The site on CutA, a periplasmic divalent cation tolerance protein from Alphaproteobacteria, poses a mixed chemical problem. Acidic side chains lie among aromatic rings, prolines and exposed loop backbone, so a binder must accommodate charge, hydrogen bonding and packing on one surface.

The target sequence is: MTEAAKGVIVLYTTWPDRESVERAAGRLLEDRLIACANILGESRSIYRWEGEVQSEREIIALFKTSAGAAERTRDALLALHPYDEPCILALESTAPLSASGFTDWVREQTA

The starting binder, a nanobody, is: QVQLVESGGGLVQPGRSLRLSCAASGYNLRRVTLAWYRQAPGKQRELVASILSSGSADYADSVKGRFTISRDNGKNTVYLQMNSLKPEDTAVYYCNVGNGLYWGQGTQVTVSS

Folding the sequences together gives this model.
């Protein structure tokens, strides 16, 4: 009931290269799971892995989807992502403070 | 420029062993899922084995107990040890990186008496 009134869900993600994120964005758009993707420039990721601190270049991408499509979008990302433990973080927007025309458009693109 | 170079295929008699290798350049394998697939003539490509970054592996029922997938992140390489080979293992074997993202050229394995 109130899920349809929720704002855009933004999936915060990181990727090892541009080809992987562009493949994912294209497939998610084709399947109507997202309304758009914002692919940012390279970032420096610093993290612990198998007991060692790593420093690598990654690409941050933001996927805009609706509350109704978010779970399916997460599952599709898990299947498409080259990492087996990828960063996929769902961030809720505040619907009353978001531009309603944009949030409506996201809902339409992901119906 | 990601390159996957497979090696180790060949013609062998039933019961013998082969070890396939797939070395990657231009791509760090540390955090990615790695897999071997195979395709026999006239058949669909099928998953043979996969291995997570943790080293946890899964196998097709037809090869379980005979094949072992492994990874060496220091050499940026994935391996498939194939023991007790059977004629039905005859196929082109492909390494796969990143859940379908990158594929090797394939290496032929032929098992015949």
């Amino acid at each position: 009931m109130t899920e349809a009134a929720k704002g855009v869900i933004v999936l915060y993600t990181t990727w090892p290269d541009r080809e992987s994120v562009e493949r994912a964005a294209g497939r998610l758009l084709e399947d109507r799971l997202i309304a758009c993707a914002n692919i940012l420039g390279e970032s420096r990721s610093i993290y612990r892995w198998e007991g060692e601190v790593q420093s690598e270049r990654e690409i941050i991408a933001l996927f805009k989807t609706s509350a109704g499509a978010a779970e399916r979008t997460r599952d599709a990302l898990l299947a498409l992502h080259p990492y087996d433990e990828p960063c996929i973080l769902a961030l809720e927007s505040t619907a009353p403070l978001s531009a309603s025309g944009f949030t409506d458009w996201v809902r339409e693109q992901t119906a | 420029q990601v390159q996957l170079v497979e090696s180790g295929g060949g013609l062998v008699q039933p019961g013998r062993s082969l070890r396939l290798s797939c070395a990657a350049s231009g791509y760090n394998l540390r955090r990615v899922t790695l897999a071997w697939y195979r395709q026999a003539p006239g058949k669909q490509r099928e998953l043979v084995a996969s291995i997570l970054s943790s080293g946890s592996a899964d196998y097709a029922d037809s090869v379980k107990g005979r094949f072992t997938i492994s990874r060496d992140n220091g050499k940026n390489t994935v391996y498939l040890q194939m023991n007790s080979l059977k004629p039905e293992d005859t196929a082109v074997y492909y390494c796969n990186v990143g859940n379908g993202l990158y594929w090797g050229q394939g290496t032929q394995v032929t098992v015949s008496s």

All structures and binding effects here come from structure prediction, so they are plausible estimates rather than measurements. Numbering is sequential along each chain, not by an antibody scheme. Each round changes the best design so far, called the template. Target residues are labelled as such; all others are the nanobody's.

## Round 1: N99K

With N99K in CDR3, the starting design is predicted to be outperformed as a binder. Asparagine hydrogen-bonds to the backbone of target H81. Lysine keeps that bond, packs against the histidine and also reaches the backbone of target L78, probably because its long, amine-tipped chain suits backbone carbonyls. T33 gains hydrogen bonds to target D84, while G100 loses one to target R23. N99K enters the template.

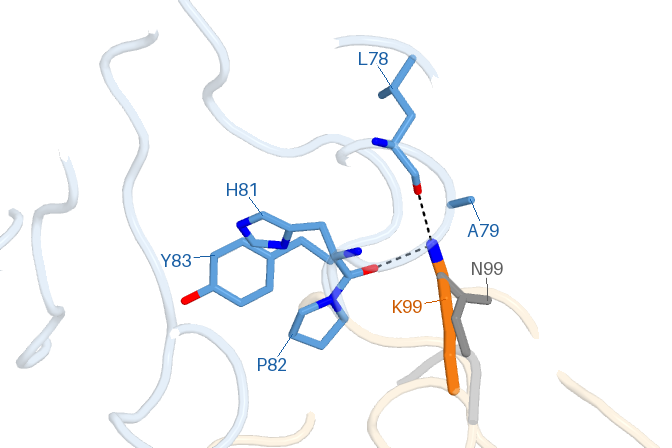
N99K beside target L78, H81 and Y83, with the old side chain gray, the new one orange and target residues blue. Here and below, any dashes link polar atoms that lie close in one sampled model; some don't hold up in repeat predictions, and the text doesn't count them.

## Round 2: K99Y

Against the target, the K99Y form is predicted to perform far worse than the template. Lysine's bonds to the backbone of target L78 and H81 vanish, and tyrosine only grazes target R23 and D84. A rigid ring apparently cannot replace the flexible amine, so K99 stays.

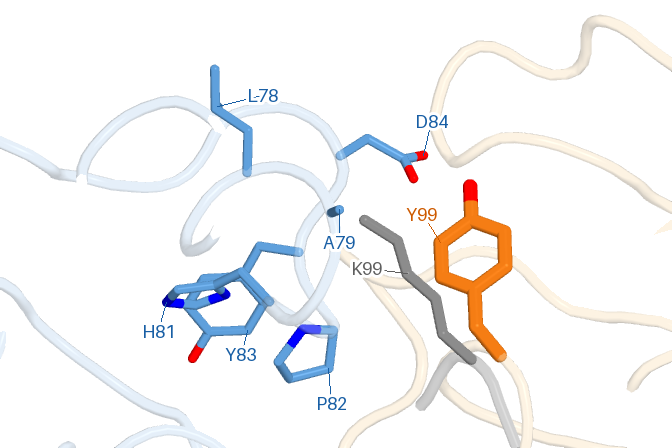
K99Y with target L78, H81, Y83 and D84.

## Round 3: V32T

Introducing V32T into CDR1 increases predicted affinity. Valine packs against target P82 and Y83, whereas the similarly shaped threonine makes only glancing contact there. K99, however, gains a bond to the backbone of target Y83, and S53 now packs against target W49. The benefit may therefore be indirect. V32T is carried forward.

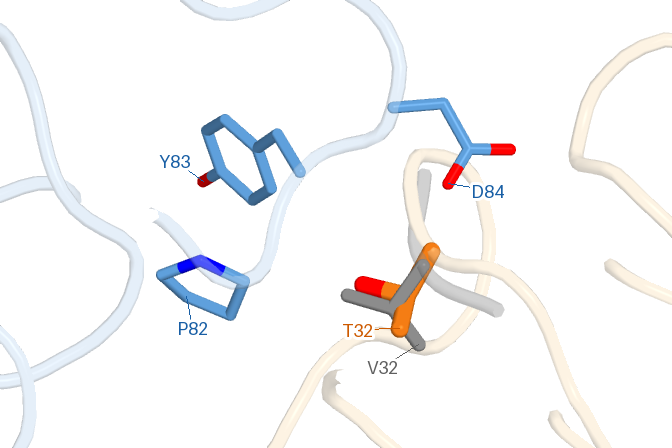
V32T beside target P82, Y83 and D84.

## Round 4: S53L

Modelling suggests that S53L in CDR2 greatly hinders recognition. Serine hydrogen-bonds to target D84 through both backbone and side chain, and packs against target W49. Leucine merely rests on target D84 and E85, and R30 loses its salt bridge to target E56. Covering carboxylates with hydrocarbon is probably costly, and serine is retained.

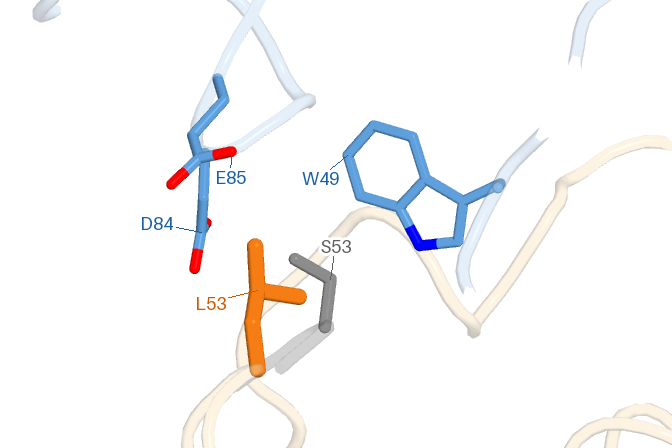
S53L with target W49, D84 and E85.

## Round 5: D58N and K99N

If D58N and K99N are made together, the template is expected to remain the better binder. CDR2 position 58 has no stable target contact in either form. At 99, asparagine gives up the bonds to the backbone of target L78, H81 and Y83. Round 1 makes this the likelier cause, although the pair is not separated. Neither is kept.

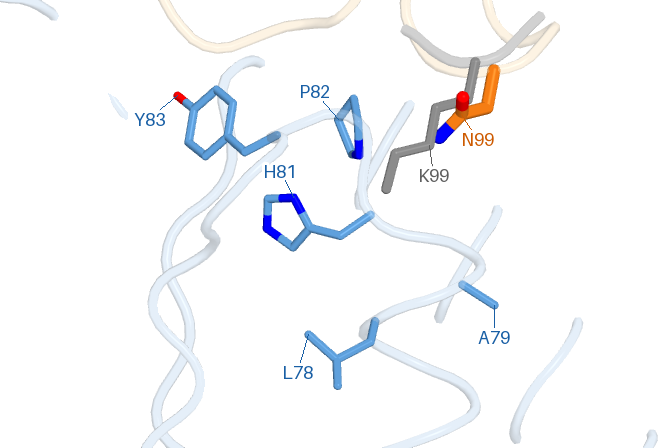
K99N beside target L78, A79, H81 and Y83.

## Round 6: T32K

The T32K form performs worse than the template in the prediction. Lysine packs against target P16, P82 and Y83, touching more than threonine does. However, T33 loses its backbone bond to target D84, and N28 its bond to target E56. The longer chain may displace its CDR1 neighbours, and T32 stays.

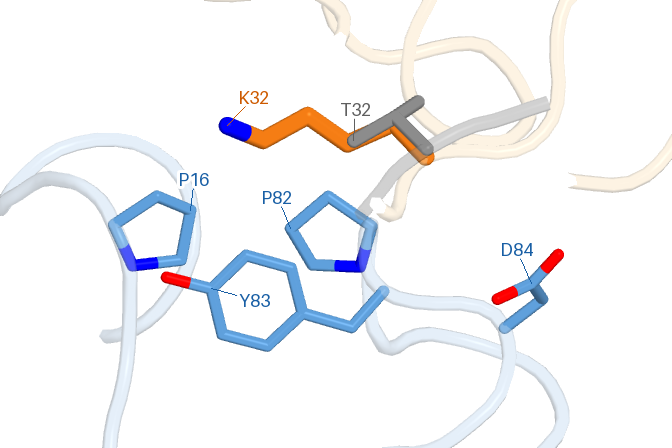
T32K with target P16, P82, Y83 and D84.

## Round 7: T32N and Y102V

Introducing T32N with Y102V lowers computed affinity. Asparagine, like threonine, only brushes target P82, Y83 and D84. In CDR3, Y102 hydrogen-bonds to target D17 and E19, while valine, shorter and without a hydroxyl, makes no lasting contact. That loss is a plausible cause, but either change could contribute, and both are dropped.

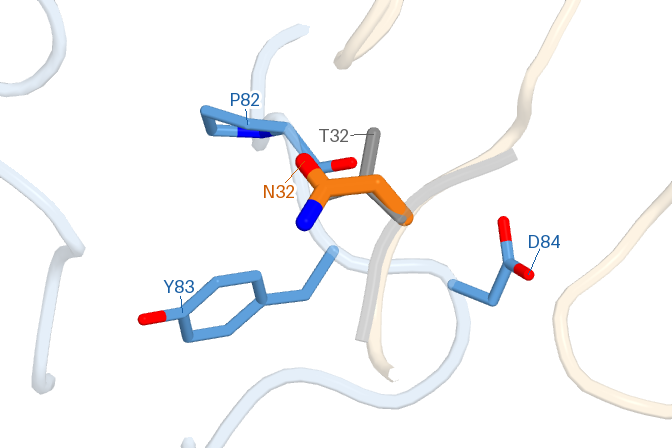
T32N near target P82, Y83 and D84.

## Round 8: G98I

The model suggests that G98I in CDR3 leaves recognition about the same. Glycine lightly touches target P82, and isoleucine has no persistent target contact. K99 loses its bond to the backbone of target Y83, perhaps offset by new packing of T32 and K99. The template keeps glycine.

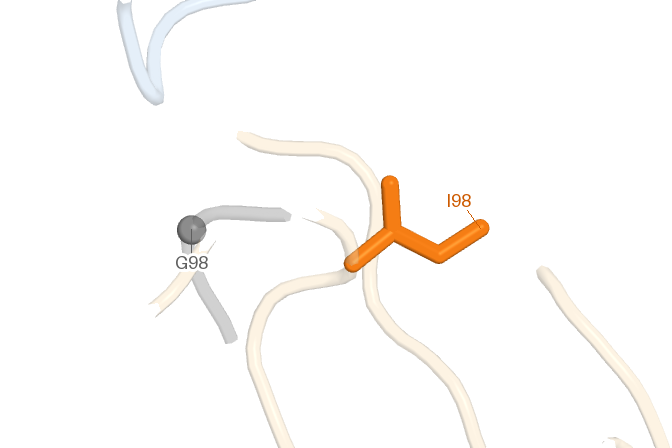
G98I, with the old binder laid onto the new pose and no target residue close enough to draw.

## Round 9: L101I and Y102R

With L101I and Y102R in CDR3, the variant is predicted to bind less well than the template. Leucine packs against target S20, R23 and P82; isoleucine retains only the proline packing and adds a backbone bond to target R23. Arginine replaces tyrosine's hydrogen bonds to target D17 and E19 with salt bridges. Charge pairing thus guarantees no gain, though the changes cannot be judged individually. Neither is adopted.

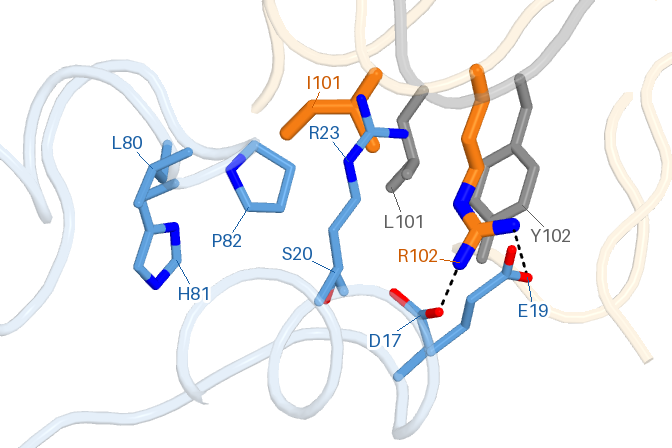
L101I and Y102R with target D17, E19, S20, R23 and P82.

## Round 10: R31N

Against the target, the R31N form is expected to fare far worse than the template. In CDR1, R31 packs against target Y47, W49 and Y83 and forms a salt bridge with target E58. Asparagine keeps the backbone bond to target D84 and adds one to target E85, but loses target Y47 and the salt bridge. It probably lacks the necessary reach and charge, so R31 stays.

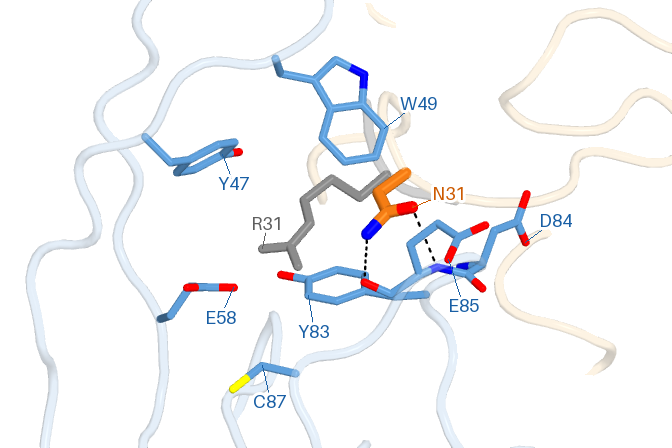
R31N among target Y47, W49, E58, Y83 and E85.

## Round 11: G98E

Introducing G98E sharply decreases predicted affinity. Unlike glycine, glutamate packs against target S20 and P82, but it brings a negative charge close to target D17. K99 loses its bond to target Y83, as it does with the tolerated isoleucine, so repulsion is the more likely explanation. The change is discarded.

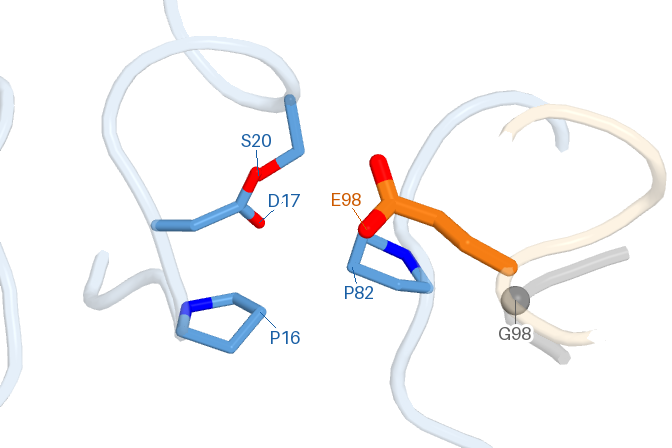
G98E beside target P16, D17, S20 and P82.

## Round 12: L52E and G98A

Modelling indicates that L52E with G98A hinders recognition. In CDR2, position 52 only skims target D84 as either residue. Alanine packs against target P82 more than glycine does, and K99 again loses its bond to target Y83. An acid near target D84 may be unfavorable, but the contacts do not settle the cause. The template is unchanged.

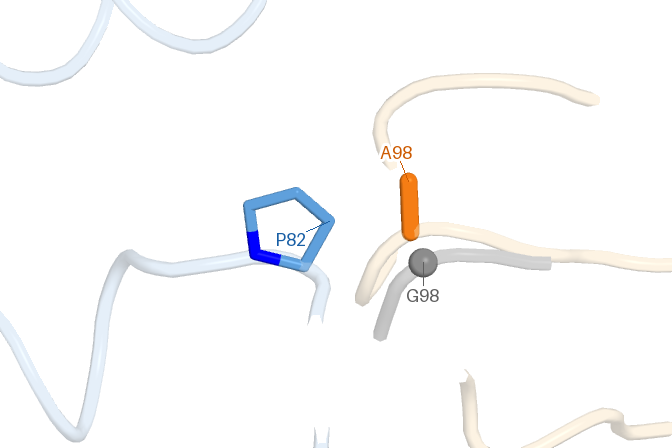
G98A beside target P82.

## Round 13: T33E and K99N

If T33E and K99N are combined, the template is predicted to be the far better binder. The variant has no reliable pose, so its contacts cannot be read. In the template, CDR1 residue T33 hydrogen-bonds to target D84, which glutamate would presumably repel, and the lysine's backbone bonds are given up too. Both changes are rejected.

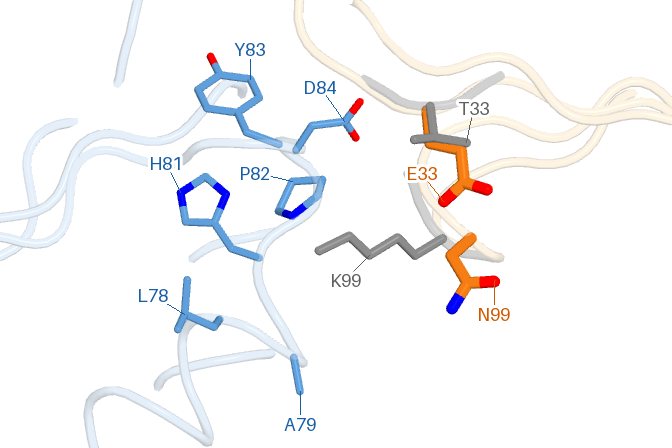
T33E and K99N near target L78, H81, Y83 and D84, with the variant laid onto the earlier design's pose.

## Round 14: G98D

The G98D form is computed to perform worse than the template. Where glycine makes little contact, aspartate packs against target P82 and forms a salt bridge with target R23, yet it also approaches target D17. The bridge may explain why the penalty is smaller than with glutamate. Glycine remains.

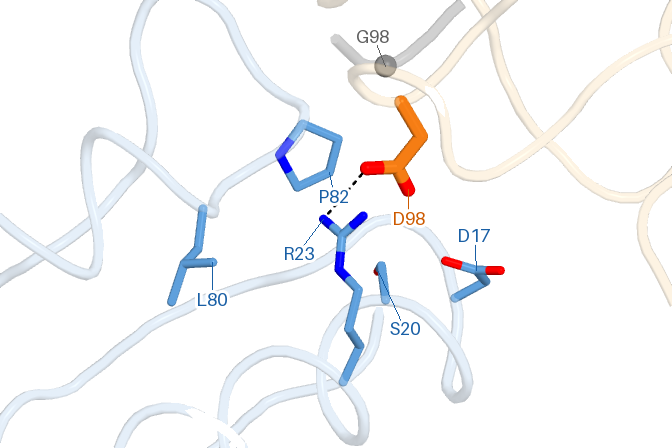
G98D with target D17, S20, R23 and P82.

## Round 15: R31Y

Introducing R31Y greatly reduces expected affinity, and no dependable pose emerges. Tyrosine might suit the target's aromatic rings, but it cannot reproduce arginine's salt bridge with target E58. Together with round 10, this suggests that the position needs a long, positive side chain. R31 is retained.

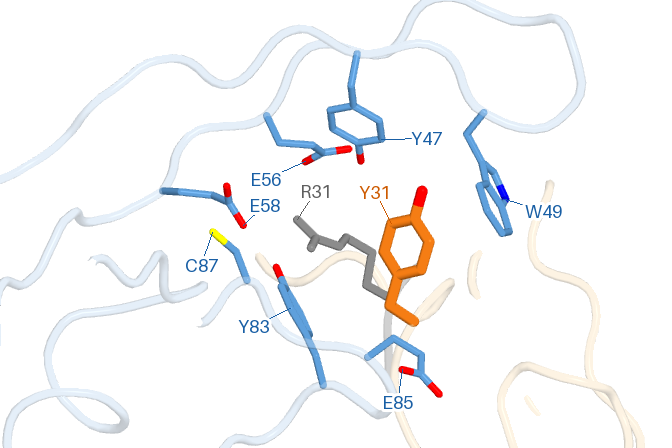
R31Y among target Y47, W49, E58 and Y83.

## Round 16: N28T and S54K

The model suggests that N28T with S54K enhances recognition. In CDR1, threonine packs against target E56 where asparagine forms a hydrogen bond. CDR2 position 54 has no stable contact in either form, although lysine may complement the acidic surface from a distance. V2 and Y27 gain packing against target D17 and P82, respectively. Neither change can be credited alone, and both enter the template.

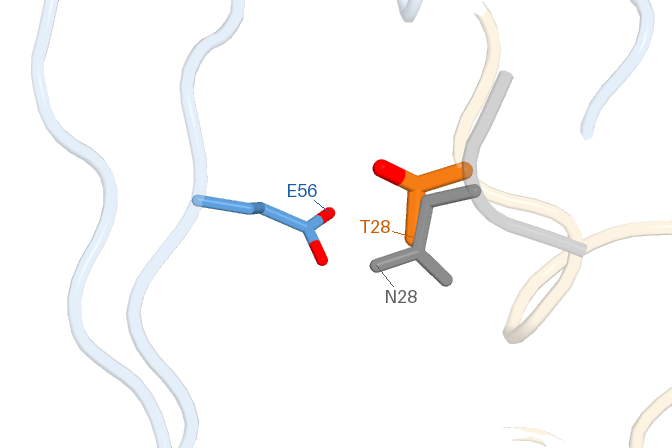
N28T beside target E56.

## Round 17: L52R

With L52R, the template is predicted to be roughly matched as a binder. Arginine, like leucine, only grazes target D84 and forms no salt bridge, while L101 loses its packing against target P82. The added charge brings no evident benefit, and leucine stays.

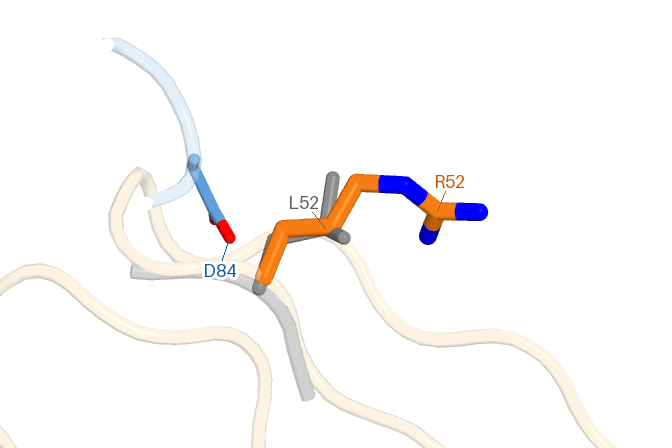
L52R near target D84.

## What the predictions favor

The best design carries N28T, V32T, S54K and N99K. It is predicted to bind far better than the starting design, with moderate confidence in the modelled interface.

Its sequence is: QVQLVESGGGLVQPGRSLRLSCAASGYTLRRTTLAWYRQAPGKQRELVASILSKGSADYADSVKGRFTISRDNGKNTVYLQMNSLKPEDTAVYYCNVGKGLYWGQGTQVTVSS

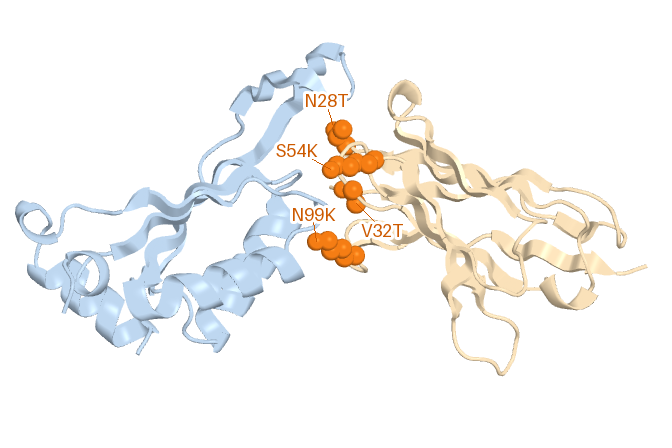
The final complex, with the target pale blue, the binder pale orange and side chains that differ from the start as orange spheres.

The predictions favor arginine at 31, lying against target Y47, W49 and Y83 and paired with target E58, and lysine at 99, bonding to the backbone of target L78, H81 and Y83. Small hydroxyl side chains suit 33 and 53, which bond to target D84, and 32, which in the final design bonds to the backbone of target P82. R30, never varied, pairs with target E56. L101 and Y102 cover the target surface from D17 to R23, though they are tested only in combined changes.

The predictions disfavor acids at 98 near target D17, and possibly at 33 and 52 near target D84. They also disfavor leucine at 53, lysine at 32, and asparagine or tyrosine at 31 and 99. Extra packing or a new salt bridge does not reliably raise predicted affinity, so the bonds to the target loop around P82 and D84 are best preserved first.